The target was Actin-related protein 2/3 complex subunit 3.

Target sequence: MPAYHSAFNSLQVKKIGSMAILPVKTKKGMAALKEDGDDIIDEALALFRANVFFRNFEIQGDADRVLIYLILFISECLNKINKNTSYNDGQKILGALGLENNFVVPGDAGFPLAALYSTPANRNEADTLRQYIGQLRQELVNRLIPILYPTQSMPSKWWMSFQKRKFMNKSF

Starting binder sequence: NSSKISKEMAKSLLNMVIDFMKGGPDEDDVKFIKKLVKDIKKDAGGKDKEIDEMLEEADELLQ

Predicted starting complex, target first:
């Protein structure tokens, strides 16, 4: 029954749209640099297969909202490929998804689970949030590809088996 | 065979299965979990003492 929550819920960081602007391991975008250890992207990848079973998630902090977003994005990535998608094709497909500019964010029409998020207070905050989420998407794809393709051949069935699970009954 | 599971992946998945089963999952989730455990057992069963112990615990929870 209990969902797995973010270890970063206790961090005192800037928030936009009720999403914590958490440090990341790379020096890209506006986020502070995370020194050693796991960041929110590593956490989402580690918790995806455990959390994707849950249809309900009680938010305990603003980092959970980032975790929720990233779990939904992992599901979107898995749904862009199938068990027959080669490494070369998977790199192209997921790379393009990670670089896409037209993704929905909190405040946009069609954002899943909109009731759990706040709309950014102004255009500057919305632009900053979009930049942050764009960075998270790109970095997640870069880390996910080697996990999905450990032998650089067909995708791991130990990830693709979770392709049909819908976290909180939502998808992008 | 690209479907062969590593020891670390098997332990990670079995930990998640055991934790999830203790939480009282519904019938559809149990069906998915039974298939996952069966696949792990086929790939990694009988090859590692810790994995075999975890498989045994998962089987007990799935009864």
């Amino acid at each position: 029954m209990p969902a797995y929550h973010s270890a970063f819920n206790s961090l005192q960081v800037k928030k936009i749209g009720s999403m914590a602007i958490l440090p990341v391991k790379t020096k890209k975008g506006m986020a502070a640099l995370k020194e050693d250890g796991d960041d929110i992207i590593d956490e989402a990848l580690a918790l995806f297969r455990a959390n994707v079973f849950f249809r309900n998630f009680e938010i305990q902090g603003d980092a959970d909202r980032v975790l929720i977003y990233l779990i939904l994005f992992i599901s979107e990535c898995l749904n862009k490929i199938n068990k027959n998608t080669s490494y070369n094709d998977g790199q192209k497909i997921l790379g393009a998804l990670g670089l896409e500019n037209n993704f929905v964010v909190p405040g946009d029409a069609g954002f899943p689970l909109a009731a759990l998020y706040s709309t950014p207070a102004n255009r500057n905050e919305a632009d900053t949030l979009r930049q942050y989420i764009g960075q998270l998407r790109q970095e997640l794809v870069n880390r996910l590809i080697p996990i999905l393709y450990p032998t650089q051949s067909m995708p791991s069935k130990w990830w693709m088996s979770f392709q049909k699970r819908k976290f909180m009954n939502k998808s992008f | 065979n690209s479907s062969k599971i590593s020891k670390e992946m098997a332990k990670s998945l079995l930990n998640m299965v055991i934790d999830f089963m203790k939480g009282g999952p519904d019938e559809d989730d149990v069906k998915f979990i039974k298939k996952l455990v069966k696949d792990i057992k086929k790939d990694a069963g009988g090859k590692d003492k810790e994995i075999d112990e975890m498989l045994e615990e998962a089987d007990e929870l799935l009864q």

All structures and binding outcomes here were computed, and none was tested by experiment.

The first variant changed M to E at position 9, in the binder's first helix, where the methionine had rested against target R49 and W158. The predicted outcome was a large gain of affinity over the starting design. E9 still touched W158 and formed a salt bridge with R49, so the likely benefit was an acidic partner for the arginine's positive charge. The change was carried forward.

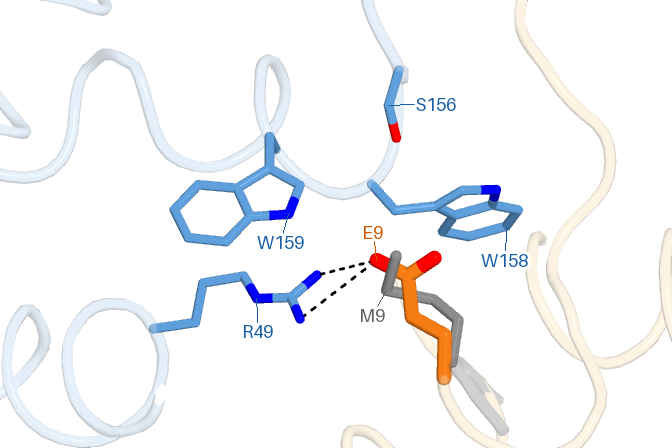
M to E at position 9 near target R49 and W158, with the old side chain gray, the new one orange and target residues blue. Each close-up shows one of several predicted models, with close polar atoms joined by dashes; the description keeps to bonds found in a majority of the models.

In the second helix, F to I at position 32 replaced a ring that lay against target F53, S161 and F162. Predicted binding was lower than for the best design so far. Of those partners I32 reached only F53, and among other shifts binder F20 lost target F54. The smaller, branched side chain probably could not cover the surface that the ring had spanned. F32 stayed.

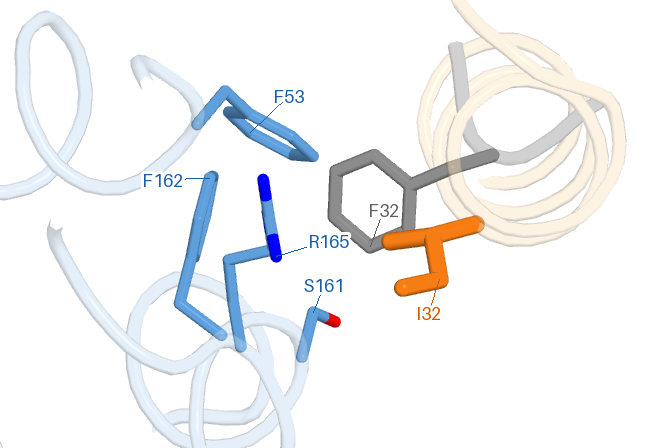
F to I at position 32, with target F53, S161, F162 and R165.

K to Y at position 4 altered the binder's N-terminal loop, where the lysine had only grazed target W158. The modelled interface was likely better than that of the best design so far, and the change was kept. The tyrosine lay against target P150 and T151, and its backbone hydrogen-bonded to W158. Binder N1 and S2 gained backbone hydrogen bonds to target T151 and K157, respectively, and binder D43 formed a salt bridge with K157, although E9 lost its contact with W158. The gain may have come from better seating of the whole loop.

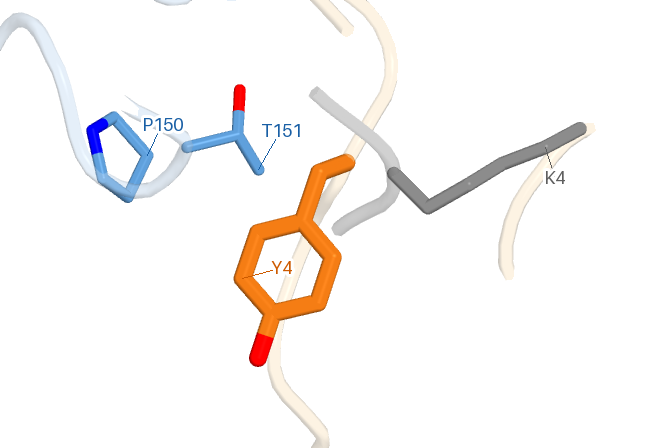
K to Y at position 4, beside target P150 and T151.

The next variant combined F to H at position 20, in the first helix, with I to L at position 40, in the second. F20 had touched target F53, and I40 had touched target W158. Together the changes seemed to enhance predicted affinity, and both were carried forward. H20 met F54 as well as F53, while L40 remained against W158. The smaller, more polar ring or the differently branched aliphatic side chain may have fitted better, but neither was tried alone.

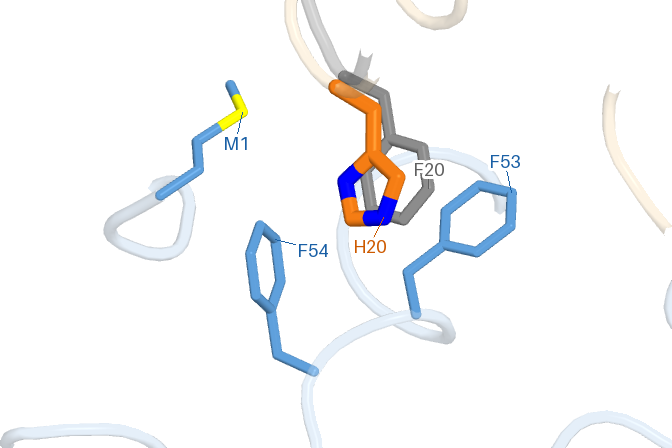
F to H at position 20, with target M1, F53 and F54.

S to A at position 2 removed a hydroxyl from a loop residue whose backbone hydrogen-bonded to that of target K157. In the prediction, the binder ended up binding about as well as before. A2 made the same bond, which suggested that the hydroxyl mattered little. The best design so far kept S2.

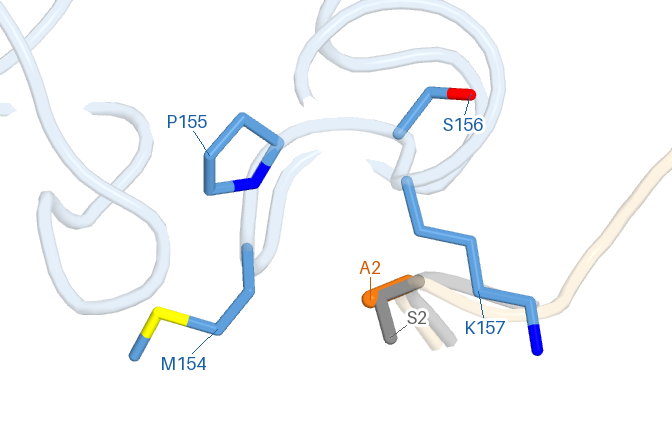
S to A at position 2, alongside target M154, P155, S156 and K157.

D to E at position 26 lengthened an acidic side chain in the loop between the helices, where it formed a salt bridge with target R55. The predicted outcome was essentially no change in affinity. E26 preserved the bridge, presumably because the loop and the flexible arginine could accommodate either length. D26 was retained.

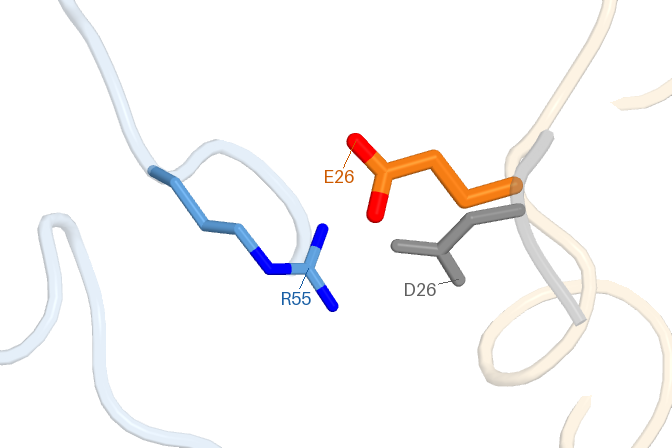
D to E at position 26, with target R55.

E to I at position 9 put a hydrophobic residue in place of the first-helix glutamate, which both lay against target R49 and paired with its charge. Predicted binding to the target was far lower, and E9 stayed. The isoleucine made no salt bridge and hardly reached R49. With methionine also much poorer here, the simplest inference was that this site favored a negative charge over nonpolar bulk.

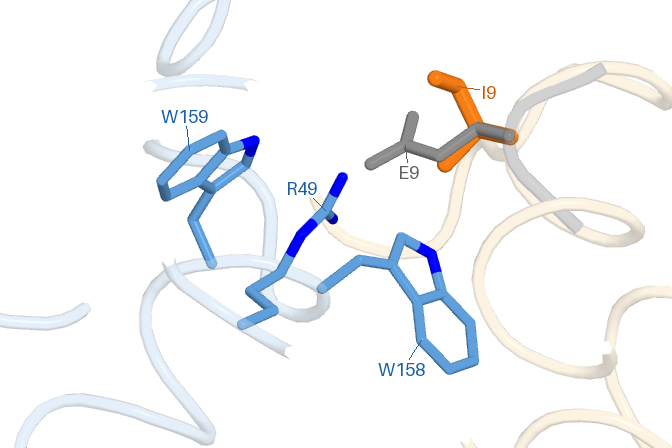
E to I at position 9, near target R49, W158 and W159.

S to I at position 2 placed a larger, nonpolar side chain on the loop residue that shared a backbone hydrogen bond with target K157. The modelled interface was likely on a par with that of the best design so far. I2 kept that bond, added another to the backbone of target P155, and touched P150, T151 and M154, while binder N1 lost its bond to T151. The gains and the loss may have offset each other, or contacts at the chain's tip may have been worth little. The change was not adopted.

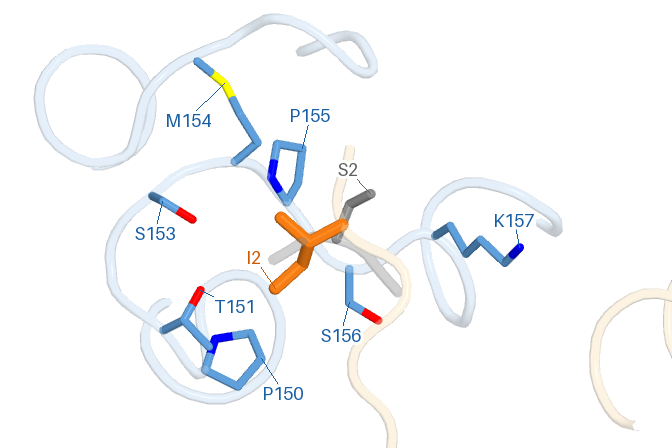
S to I at position 2, with target P150, T151, M154, P155 and K157.

A first-helix variant paired M to D at position 16 with D to L at position 19. M16 had nestled against target A50, F53 and F162, while D19 had touched target M1 and hydrogen-bonded to the target's Y4. The pair appeared to diminish predicted affinity, and neither change was kept. D16 reached only A50, and L19 touched target Y4 without the hydrogen bond or the M1 contact, although binder L36 picked up target F162. A charge beside a hydrophobic patch and the loss of a polar bond were both plausible costs, and their effects could not be separated.

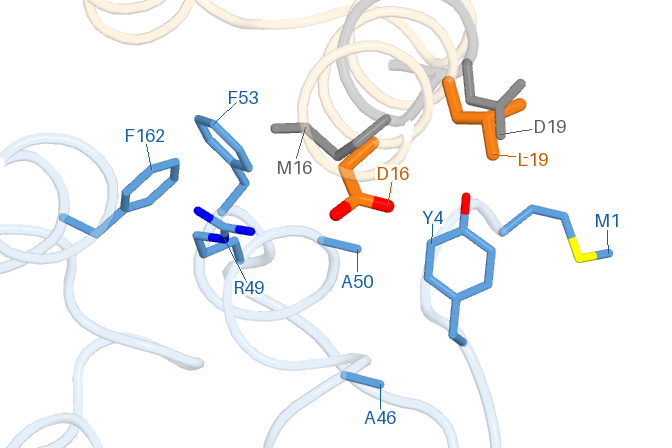
M to D at position 16 and D to L at position 19, with target M1, Y4, A50, F53 and F162.

S to G at position 2 removed the side chain from the loop residue bonded to the backbone of target K157. The binder was predicted to end up binding much as before. Glycine maintained the hydrogen bond, as alanine and isoleucine had, which pointed to a position that worked mainly through its backbone. S2 remained in place.

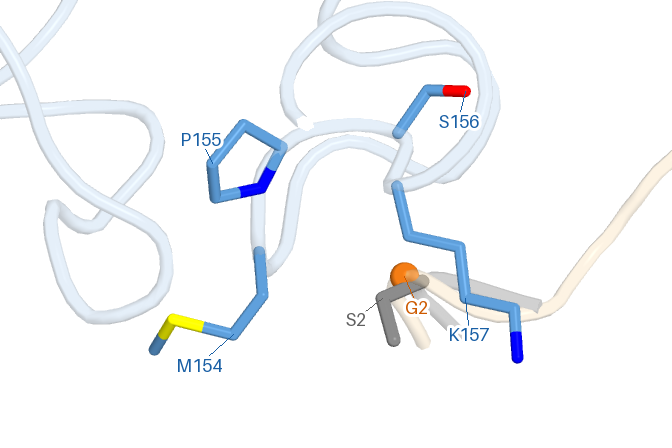
S to G at position 2, beside the target stretch from M154 to K157.

L to W at position 13 enlarged a first-helix residue that sat among target R49, W158 and F162. The predicted outcome was a large loss of affinity. W13 still met R49 and F162 but no longer W158, and binder M16 lost its own contact with F162. The indole was probably too bulky for the space that leucine filled and disturbed the neighboring packing. L13 was retained.

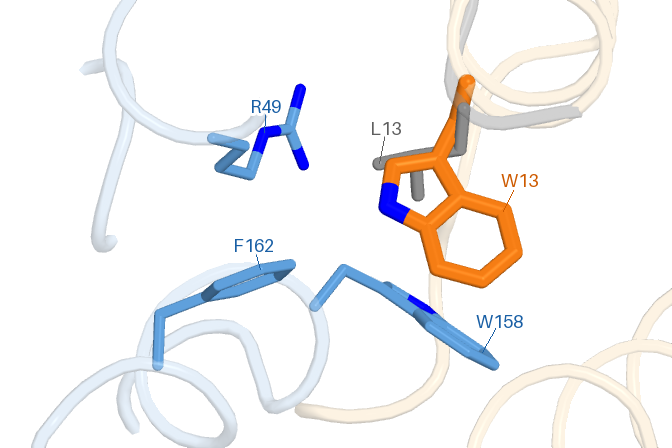
L to W at position 13, among target R49, W158 and F162.

In the second helix, D to G at position 39 took away a side chain that leaned on target W158. Predicted binding held steady. G39 made only slight contact with W158, and binder H20 gained a contact with target A50. The aspartate seemed to add little, perhaps because other binder residues also surrounded the tryptophan. The best design so far kept D39.

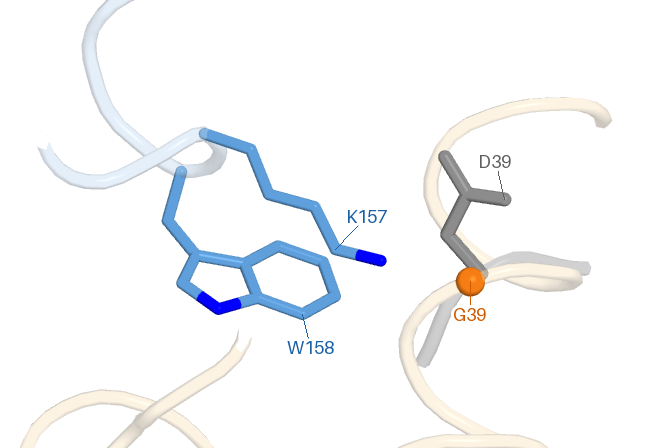
D to G at position 39, near target K157 and W158.

S to W at position 3 introduced a large aromatic group into the N-terminal loop, at a residue whose backbone hydrogen-bonded to target W158. The computed interface was likely about equal to that of the best design so far. W3 preserved the bond and also lay against target K157. That extra contact apparently offered little beyond the backbone interaction, and the change was set aside.

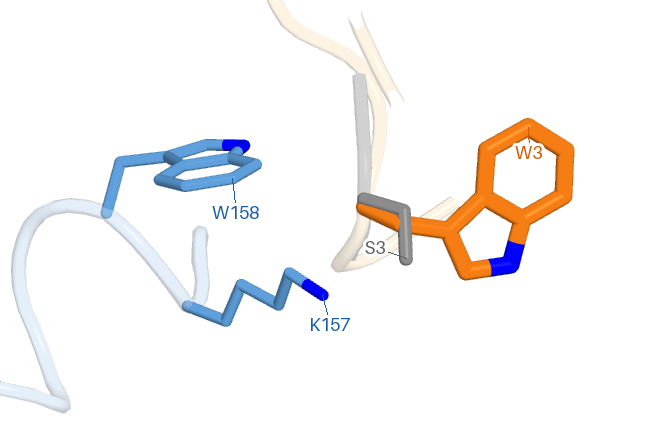
S to W at position 3, with target K157 and W158.

Another variant joined I to K at position 5, in the N-terminal loop, with F to Y at position 32, in the second helix. I5 had rested on target W158, and F32 on target F53, S161, F162 and R165. The combination seemed to diminish predicted affinity sharply and was not carried forward. K5 found no lasting partner, the backbone bonds from binder N1 and S2 disappeared, and binder Y4 lost target P150. Y32 kept the ring's contacts and added a hydrogen bond to the backbone of S161. This suggested that the loop had lost a hydrophobic anchor, though a cost from Y32 could not be excluded.

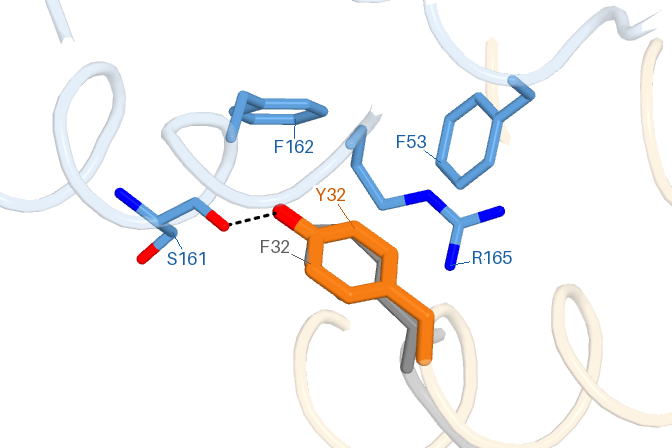
F to Y at position 32, with target F53, S161, F162 and R165.

Y to V at position 4 shrank the binder loop residue that touched target P150 and T151 and bonded through its backbone to W158. The binder ended up with about the same predicted affinity. V4 gave up P150 but held the T151 contact and the backbone bond. Those shared features, both missing with lysine, probably mattered more than the aromatic ring. The tyrosine stayed.

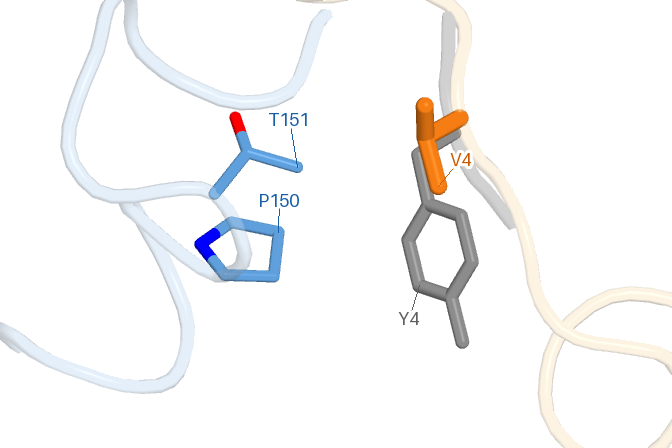
Y to V at position 4, beside target P150 and T151.

K to G at position 35 altered a second-helix residue that had no persistent contact with the target. The prediction was for no appreciable change in affinity. G35 likewise stayed out of the interface, and glycine's tendency to loosen a helix had no evident effect on the result. K35 was retained.

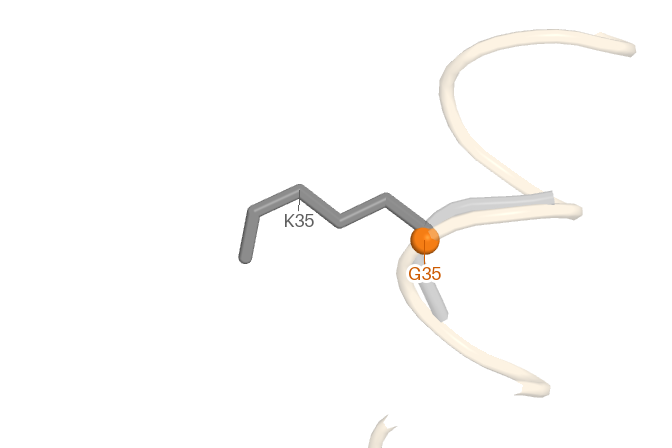
K to G at position 35, with no target residue near enough to be shown.

S to D at position 3 added a negative charge to the loop residue whose backbone bonded to target W158. Computed binding was level with that of the best design so far. D3 kept the bond and touched target K157 without forming a salt bridge. As with tryptophan, the side chain seemed secondary to the backbone, and S3 stayed.

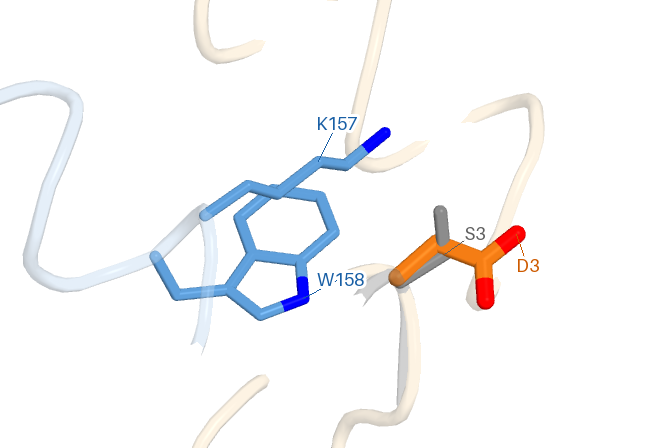
S to D at position 3, near target K157 and W158.

The best design overall carried K to Y at position 4, M to E at position 9, F to H at position 20 and I to L at position 40. It was predicted to bind far better than the starting design, and its interface was modelled with confidence.

Final binder sequence: NSSYISKEEAKSLLNMVIDHMKGGPDEDDVKFIKKLVKDLKKDAGGKDKEIDEMLEEADELLQ

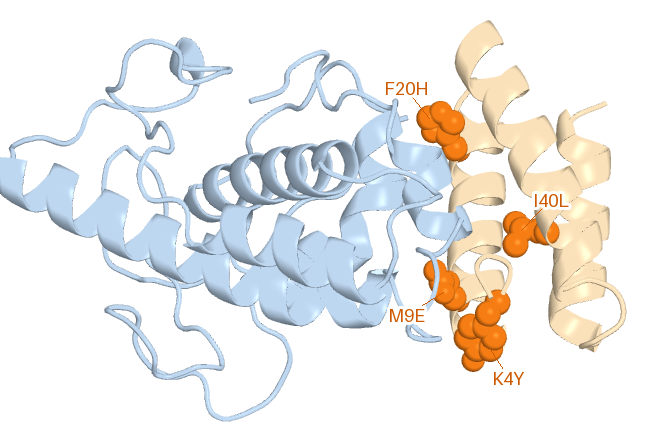
The whole final complex, with the target pale blue, the binder pale orange and the side chains that differ from the start as orange spheres.

The predictions favored a binder that covered the target's aromatic residues with well-fitted side chains and met its arginines with acids. The clearest preference was for glutamate at binder position 9, opposite target R49, where nonpolar residues fared much worse. Position 13 favored leucine over bulky tryptophan beside target W158 and F162, and position 32 favored phenylalanine over isoleucine across target F53, S161 and F162. Paired changes gave less direct support for hydrophobic residues at positions 5 and 16, a hydrogen-bonding aspartate at 19, and H20 together with L40. Binder D26 and D29 paired with target R55, D29 also with R165, and D43 with K157, though of these only position 26 was varied, and it accepted either acid. Binder I33 and L36, against target F53 and W158 respectively, were never changed.

In the N-terminal loop, the predictions favored backbone hydrogen bonds to target K157 and W158, with tyrosine or valine at position 4 against target T151. Positions 2, 3, 35 and 39 tolerated every change tried, and extra contacts at 2 and 3 brought no clear predicted gain. The models argued against removing the acid at 9, crowding position 13 or losing the ring at 32, and more tentatively against placing a charge at 5 or 16.